# Designing a minibinder against a Lysinibacillus MntA antitoxin

A phenylalanine on one of the target's helices sits at the middle of this site, beside a sheet with an open edge strand. The target is the MntA family adenylyltransferase antitoxin of a Lysinibacillus type VII toxin-antitoxin system, and the binder has 68 residues. All structures and binding effects here are computed rather than measured, and may be mistaken.

Target sequence: MQRNWQKVVVEKLATAVKPAFVIVFGYYARGSAREDSDLDIAYFADKPLSSYERFLLAGEIAQACNVDIDLVDMKTVDTVFAAQIFSSGMVIDR

Starting binder: NLIPLGVDFSGLTQAQADSALAHIVKAIADILADPEKRKKHMDGGEYIKADVLKEIIREAREKAIAEN

The binder's first strand pairs with target V91 and D93, while its helices cover target F86, F21 and F44. Each mutant is compared with the baseline, the best design so far.

## 1. L2->H

Binder L2, in the first strand, lies against target W5, Q6, V24, M90 and I92. The mutant is predicted to lose binding strength against the baseline. Histidine hydrogen-bonds to target Q6 but leaves V24, and binder N1 loses its own bond to Q6. A polar ring probably suits this greasy pocket less well.

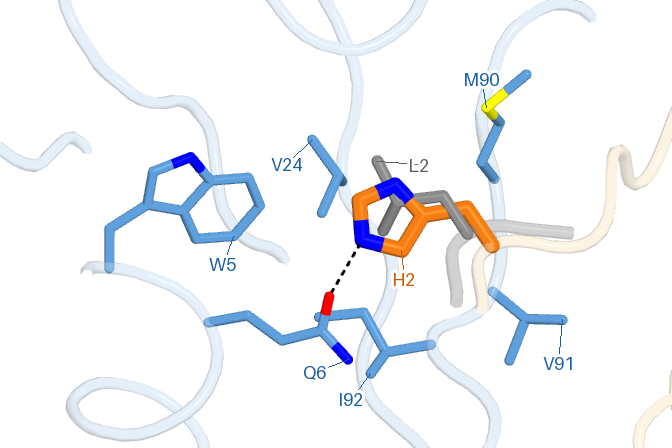
L2->H near target W5, Q6, V24, M90 and I92, with the old side chain gray, the new one orange and target residues blue. Dashes in these pictures mark polar contacts in a single prediction; the discussion ignores those that don't recur across predictions.

## 2. K40->E

Binder K40, in the second helix, has no lasting target contact. Carrying K40->E, the binder is unchanged in predicted binding, and the baseline stays. Glutamate makes no contact either, which likely explains why reversing the charge matters so little.

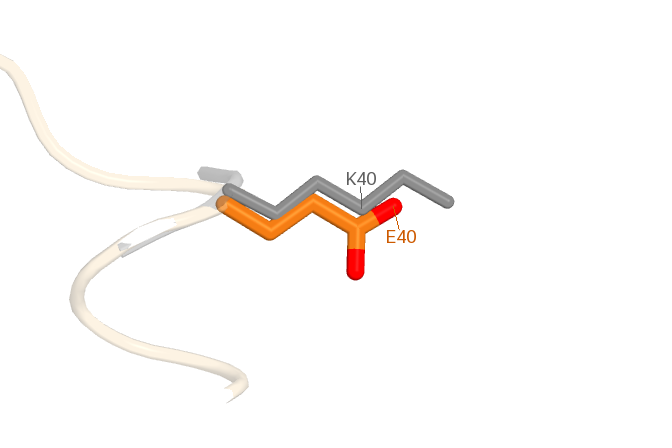
K40->E, with no target residue near enough to draw.

## 3. G6->T and D18->W

Binder loop residue G6 grazes target F86 and S87, and D18, in the first helix, hydrogen-bonds to target T79. The modelled result is a probable impairment. Threonine still only skims the surface, while tryptophan rests on T79 without the hydrogen bond. Losing that bond may be the cost, but the edits are not separated.

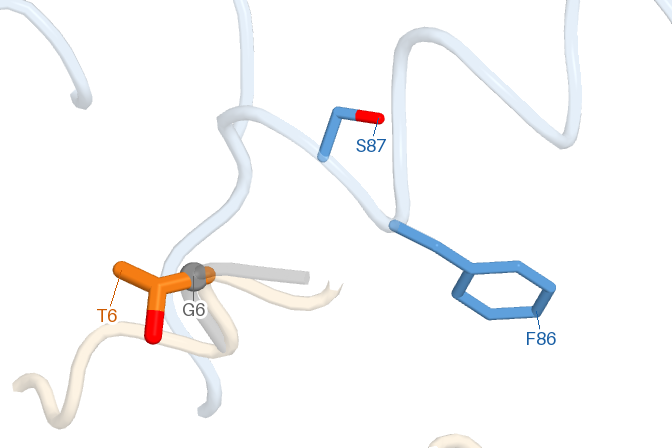
G6->T beside target F86 and S87.

## 4. N1->S

Binder N1 makes backbone hydrogen bonds with target Q6 and D93. N1->S reads as a non-event for predicted binding and is not kept. Serine retains both bonds, suggesting that the main chain does the work here.

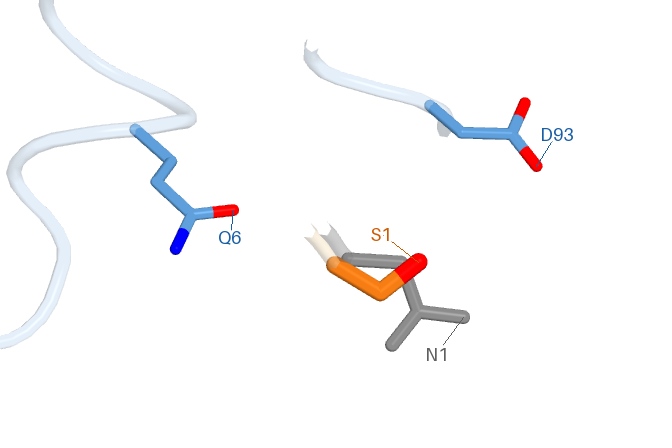
N1->S with target Q6 and D93.

## 5. L2->F and L53->F

Binder L2 fills the pocket by target W5, and L53, in the third helix, touches target F21 and V91. The computed interaction is much weaker than the baseline's. Binder F2 leaves W5 and reaches target V10, V22 and V91, while binder F53 adds target I23 and F86. The binder's N1 bond to target Q6 and its E46 salt bridge to target R94 disappear. Either ring may be too bulky, disturbing its neighbours even as it adds contacts.

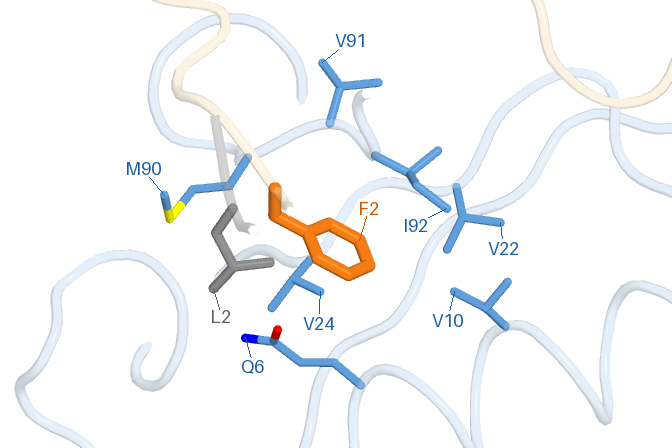
L2->F among target Q6, V10, V22, V24, M90 and I92.

## 6. L53->M

Binder L53, against target F21 and V91, now changes alone. With methionine, predicted binding is badly impaired. The new side chain keeps F21 but loses V91. That is little to explain so large a drop; leucine's branched shape may also help seat the binder's helix.

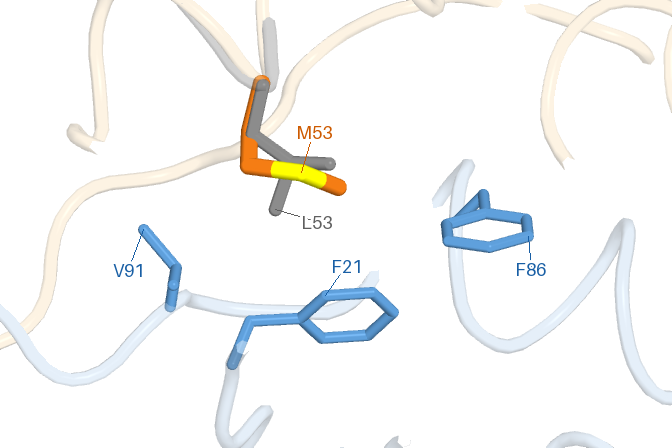
L53->M near target F21, F86 and V91.

## 7. G6->Q

Binder G6 brushes target F86 and S87. The prediction for G6->Q is a probable wash, so glycine stays. Glutamine only skims those residues and target G89. The loop seems to have room for a side chain, which points toward D18->W in mutant 3 without clearing the branched threonine.

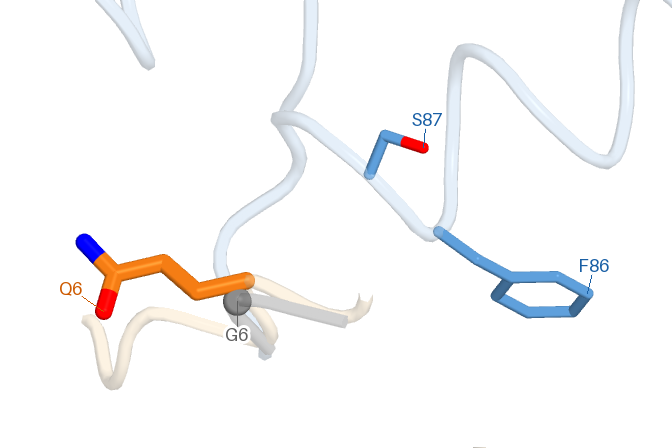
G6->Q beside target F86 and S87.

## 8. V25->F

Binder V25, in the first helix, makes no persistent target contact. V25->F comes out as a gain for predicted binding and enters the baseline. The ring reaches target F44 and F86, apparently filling an aromatic gap that valine is too short to span.

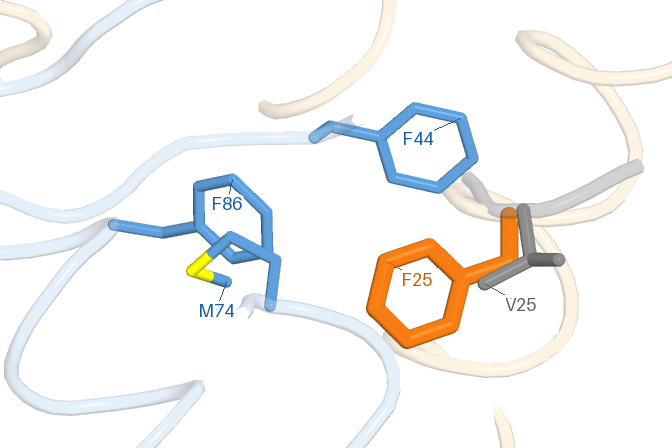
V25->F with target F44, M74 and F86.

## 9. I3->G and L5->F

Binder I3 pairs its backbone with target V91 and touches V91 and D93. Binder L5 pairs with target G89 and nestles among I23, F86, G89 and V91. The mutant loses a great deal of predicted strength. It has no reliable modelled placement, so its contacts cannot be read. Glycine may loosen the strand, or phenylalanine may crowd the pocket.

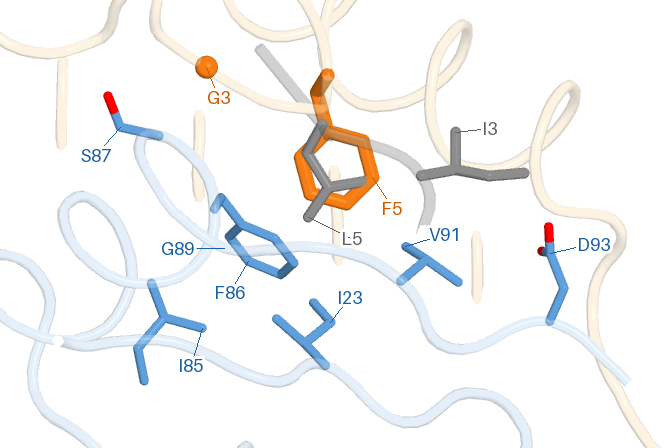
L5->F and I3->G near target I23, F86, G89, V91 and D93.

## 10. I28->D and L53->F

Binder I28, in the first helix, covers target F21 and F44, and binder L53 also meets F21. Carrying both edits, the binder is severely impaired in predicted binding. Aspartate leaves F21 and puts a negative charge near target D46, while binder F53 touches target F21 and I23. Charge repulsion on a hydrophobic patch is a plausible cause, but L53->F also features in mutant 5's large loss.

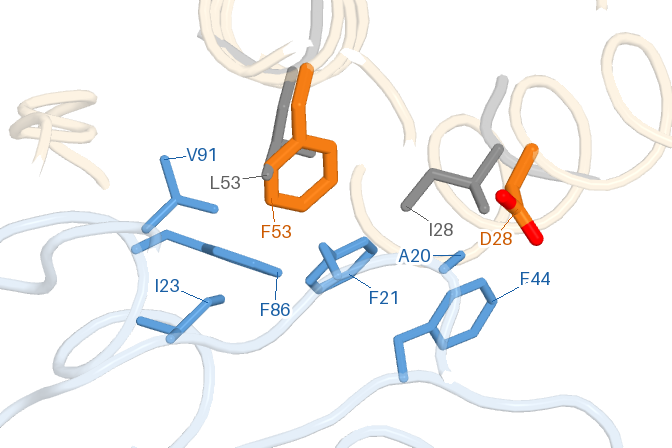
L53->F and I28->D near target F21, I23, F44, F86 and V91.

## 11. H41->Y

Binder H41, in the second helix, has no regular partner on the target. The computed verdict is a probable wash, and the edit is dropped. Tyrosine finds no partner either, presumably because this position lies away from the interface.

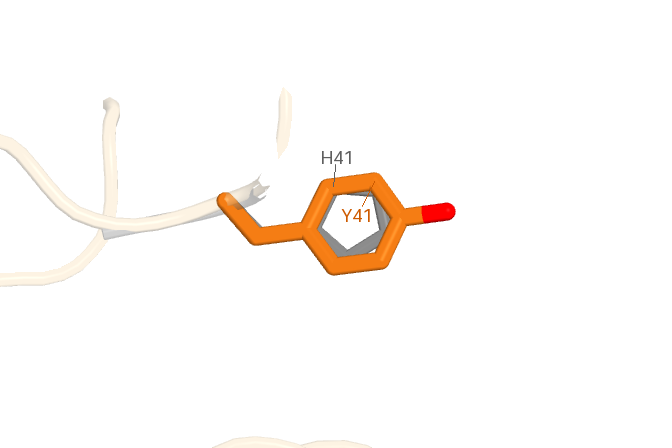
H41->Y, with no target residue within drawing range.

## 12. L21->F and Y47->F

Binder L21, in the first helix, touches target T79, A82 and F86, and binder loop residue Y47 touches target P19, A20, F21 and R94. The pair is a non-event for predicted binding, and neither edit is kept. Binder F21 holds leucine's contacts, while F47 trades target A20 and F21 for V10. Both spots seem tolerant, though opposite effects could cancel.

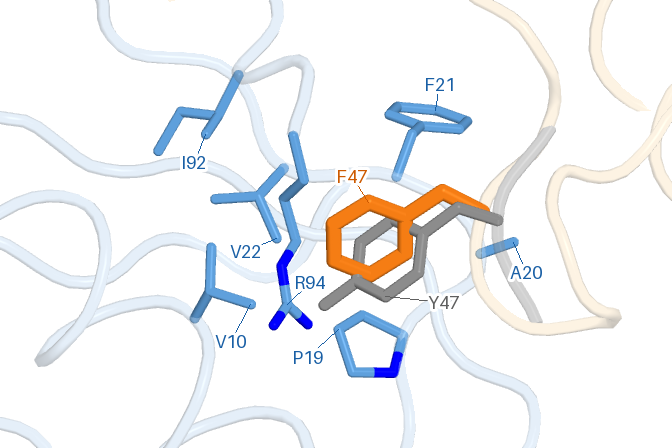
Y47->F with target V10, P19, A20, F21 and R94.

## 13. N1->E and L2->F

Binder N1 bonds to target Q6 and D93, next to L2 in its pocket. The modelled interaction loses strength against the baseline. Binder E1 keeps the D93 backbone pairing but loses Q6, and F2 touches the same residues as leucine. The Q6 bond also vanishes in mutants 1 and 5, so a ring at binder position 2 may displace the strand's tip, though glutamate could contribute.

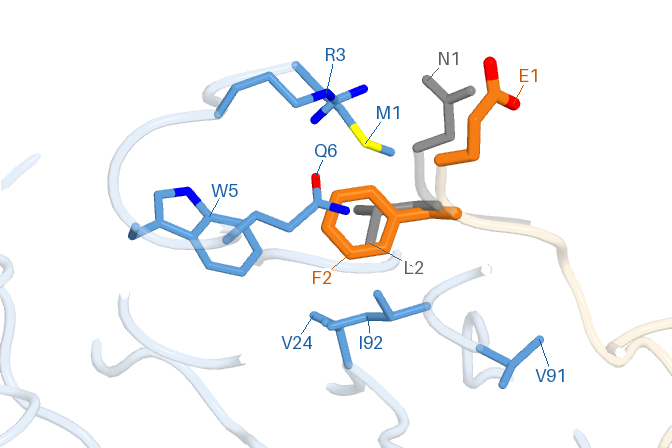
L2->F and N1->E near target W5, Q6, V24 and I92.

## 14. L2->M

Binder L2 contacts target W5, Q6, V24, M90 and I92. With L2->M, predicted binding is unchanged, and leucine stays. Methionine keeps all but I92 and spares the neighbouring bond to Q6. A flexible hydrophobic chain seems to fit more easily than a ring.

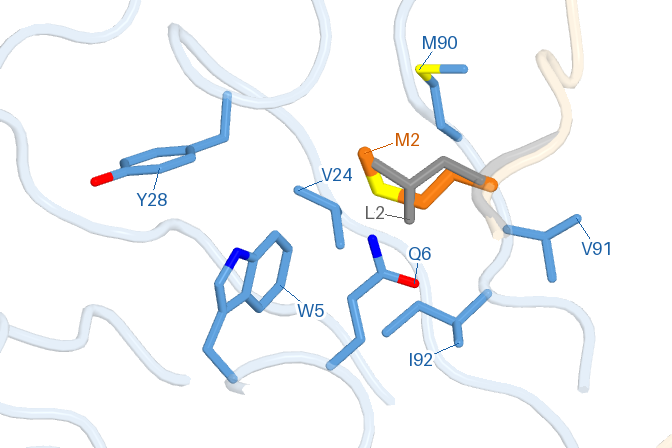
L2->M among target W5, Q6, V24, M90 and I92.

## 15. A17->L

Binder A17, in the first helix, just brushes target T79. The prediction is a probable improvement, and A17->L joins the baseline. Leucine makes only glancing contact with target T79 and A83, and binder F9 loses its backbone bond to target S87. The contacts do not explain the gain well.

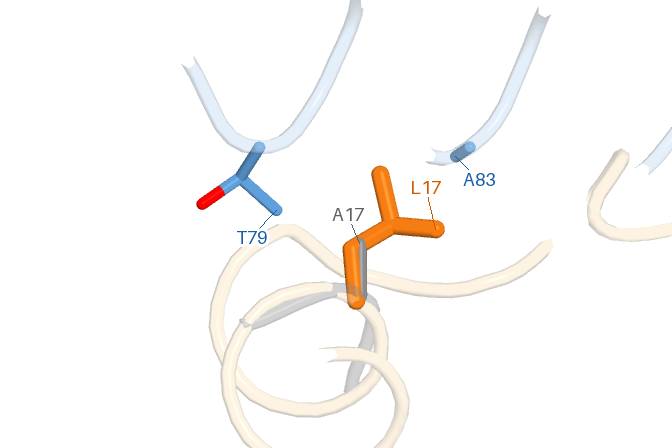
A17->L beside target T79 and A83.

## 16. L21->M and K63->R

Binder L21 now lies against target T79, A82, A83 and F86, while K63, in the third helix, has no lasting target contact. The pair is a gain for predicted binding, and both edits are carried forward. Methionine keeps the same partners, arginine finds none, and binder F25 now also reaches target M74. The helix may settle more snugly, but neither edit can be credited alone.

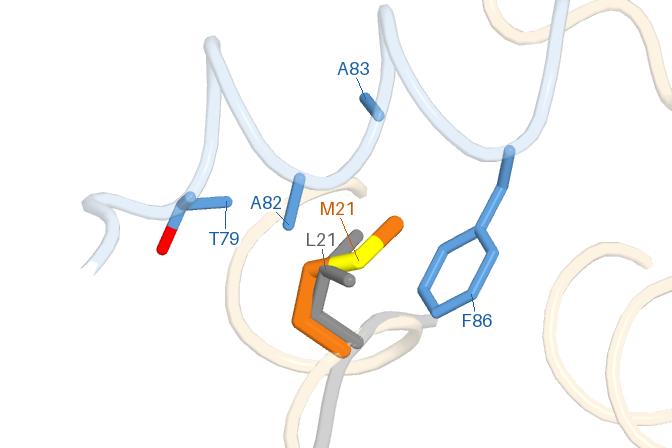
L21->M against target T79, A82, A83 and F86.

## 17. I48->W

Binder loop residue I48 rests on target A20 and pairs with its backbone. The mutant's computed interaction is far weaker than the baseline's. Tryptophan keeps the pairing and adds target F21, but binder Y47 loses target P19. The large ring may distort the loop, although these small shifts hardly account for the drop.

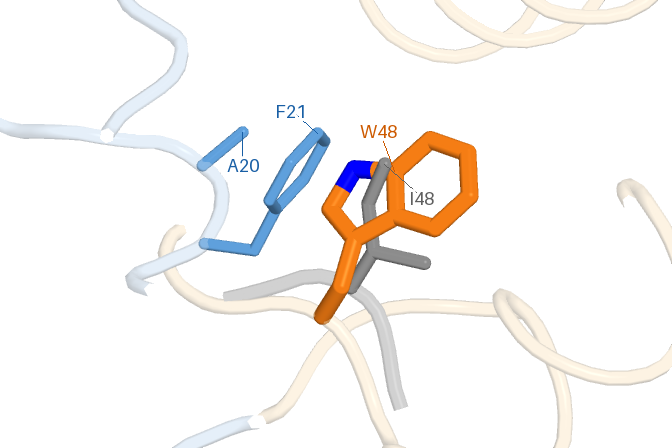
I48->W beside target A20 and F21.

## The best design

Mutant 16 is the best overall, combining V25->F, A17->L, L21->M and K63->R. It is predicted to bind far better than the start, with a confidently modelled interface.

Final binder: NLIPLGVDFSGLTQAQLDSAMAHIFKAIADILADPEKRKKHMDGGEYIKADVLKEIIREARERAIAEN

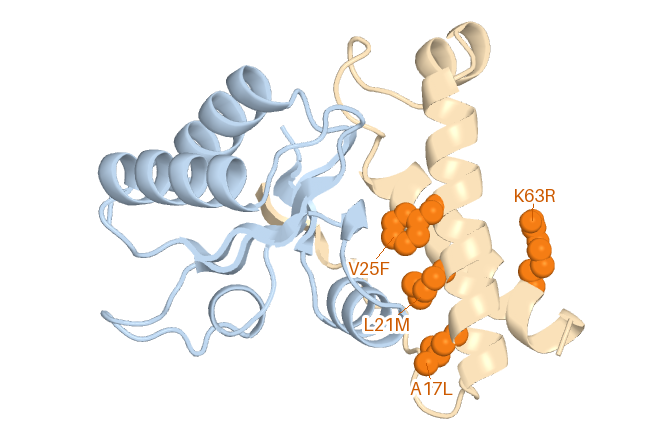
The final complex, with the target pale blue, the binder pale orange and side chains that differ from the start as orange spheres.

## What this target wants

The predictions favor a binder strand paired with target V91 and D93, continuing to G89. Binder position 2 suits leucine or methionine in the pocket by target W5 and V24, while position 1 accepts asparagine or serine. Binder I3 and L5 are best kept, though they are only tested together.

Around target F86, F44 and F21, the predictions favor fitted hydrophobic side chains: phenylalanine at binder position 25, isoleucine at 28 and leucine at 53. Along the target helix bearing T79 and A83, the favored set is binder L17, M21 and a hydrogen-bonding D18. Binder I48 holds the loop against target A20, while binder positions 6, 40 and 41 show little preference in single edits.

The predictions disfavor rings at binder position 2, tryptophan at 48 and methionine at 53. Phenylalanine at 53 and an acid near target D46 are also suspect, on evidence from paired edits. Extra bulk is favored where it appears to fill a gap, as at binder position 25, but more contacts alone do not mean stronger predicted binding.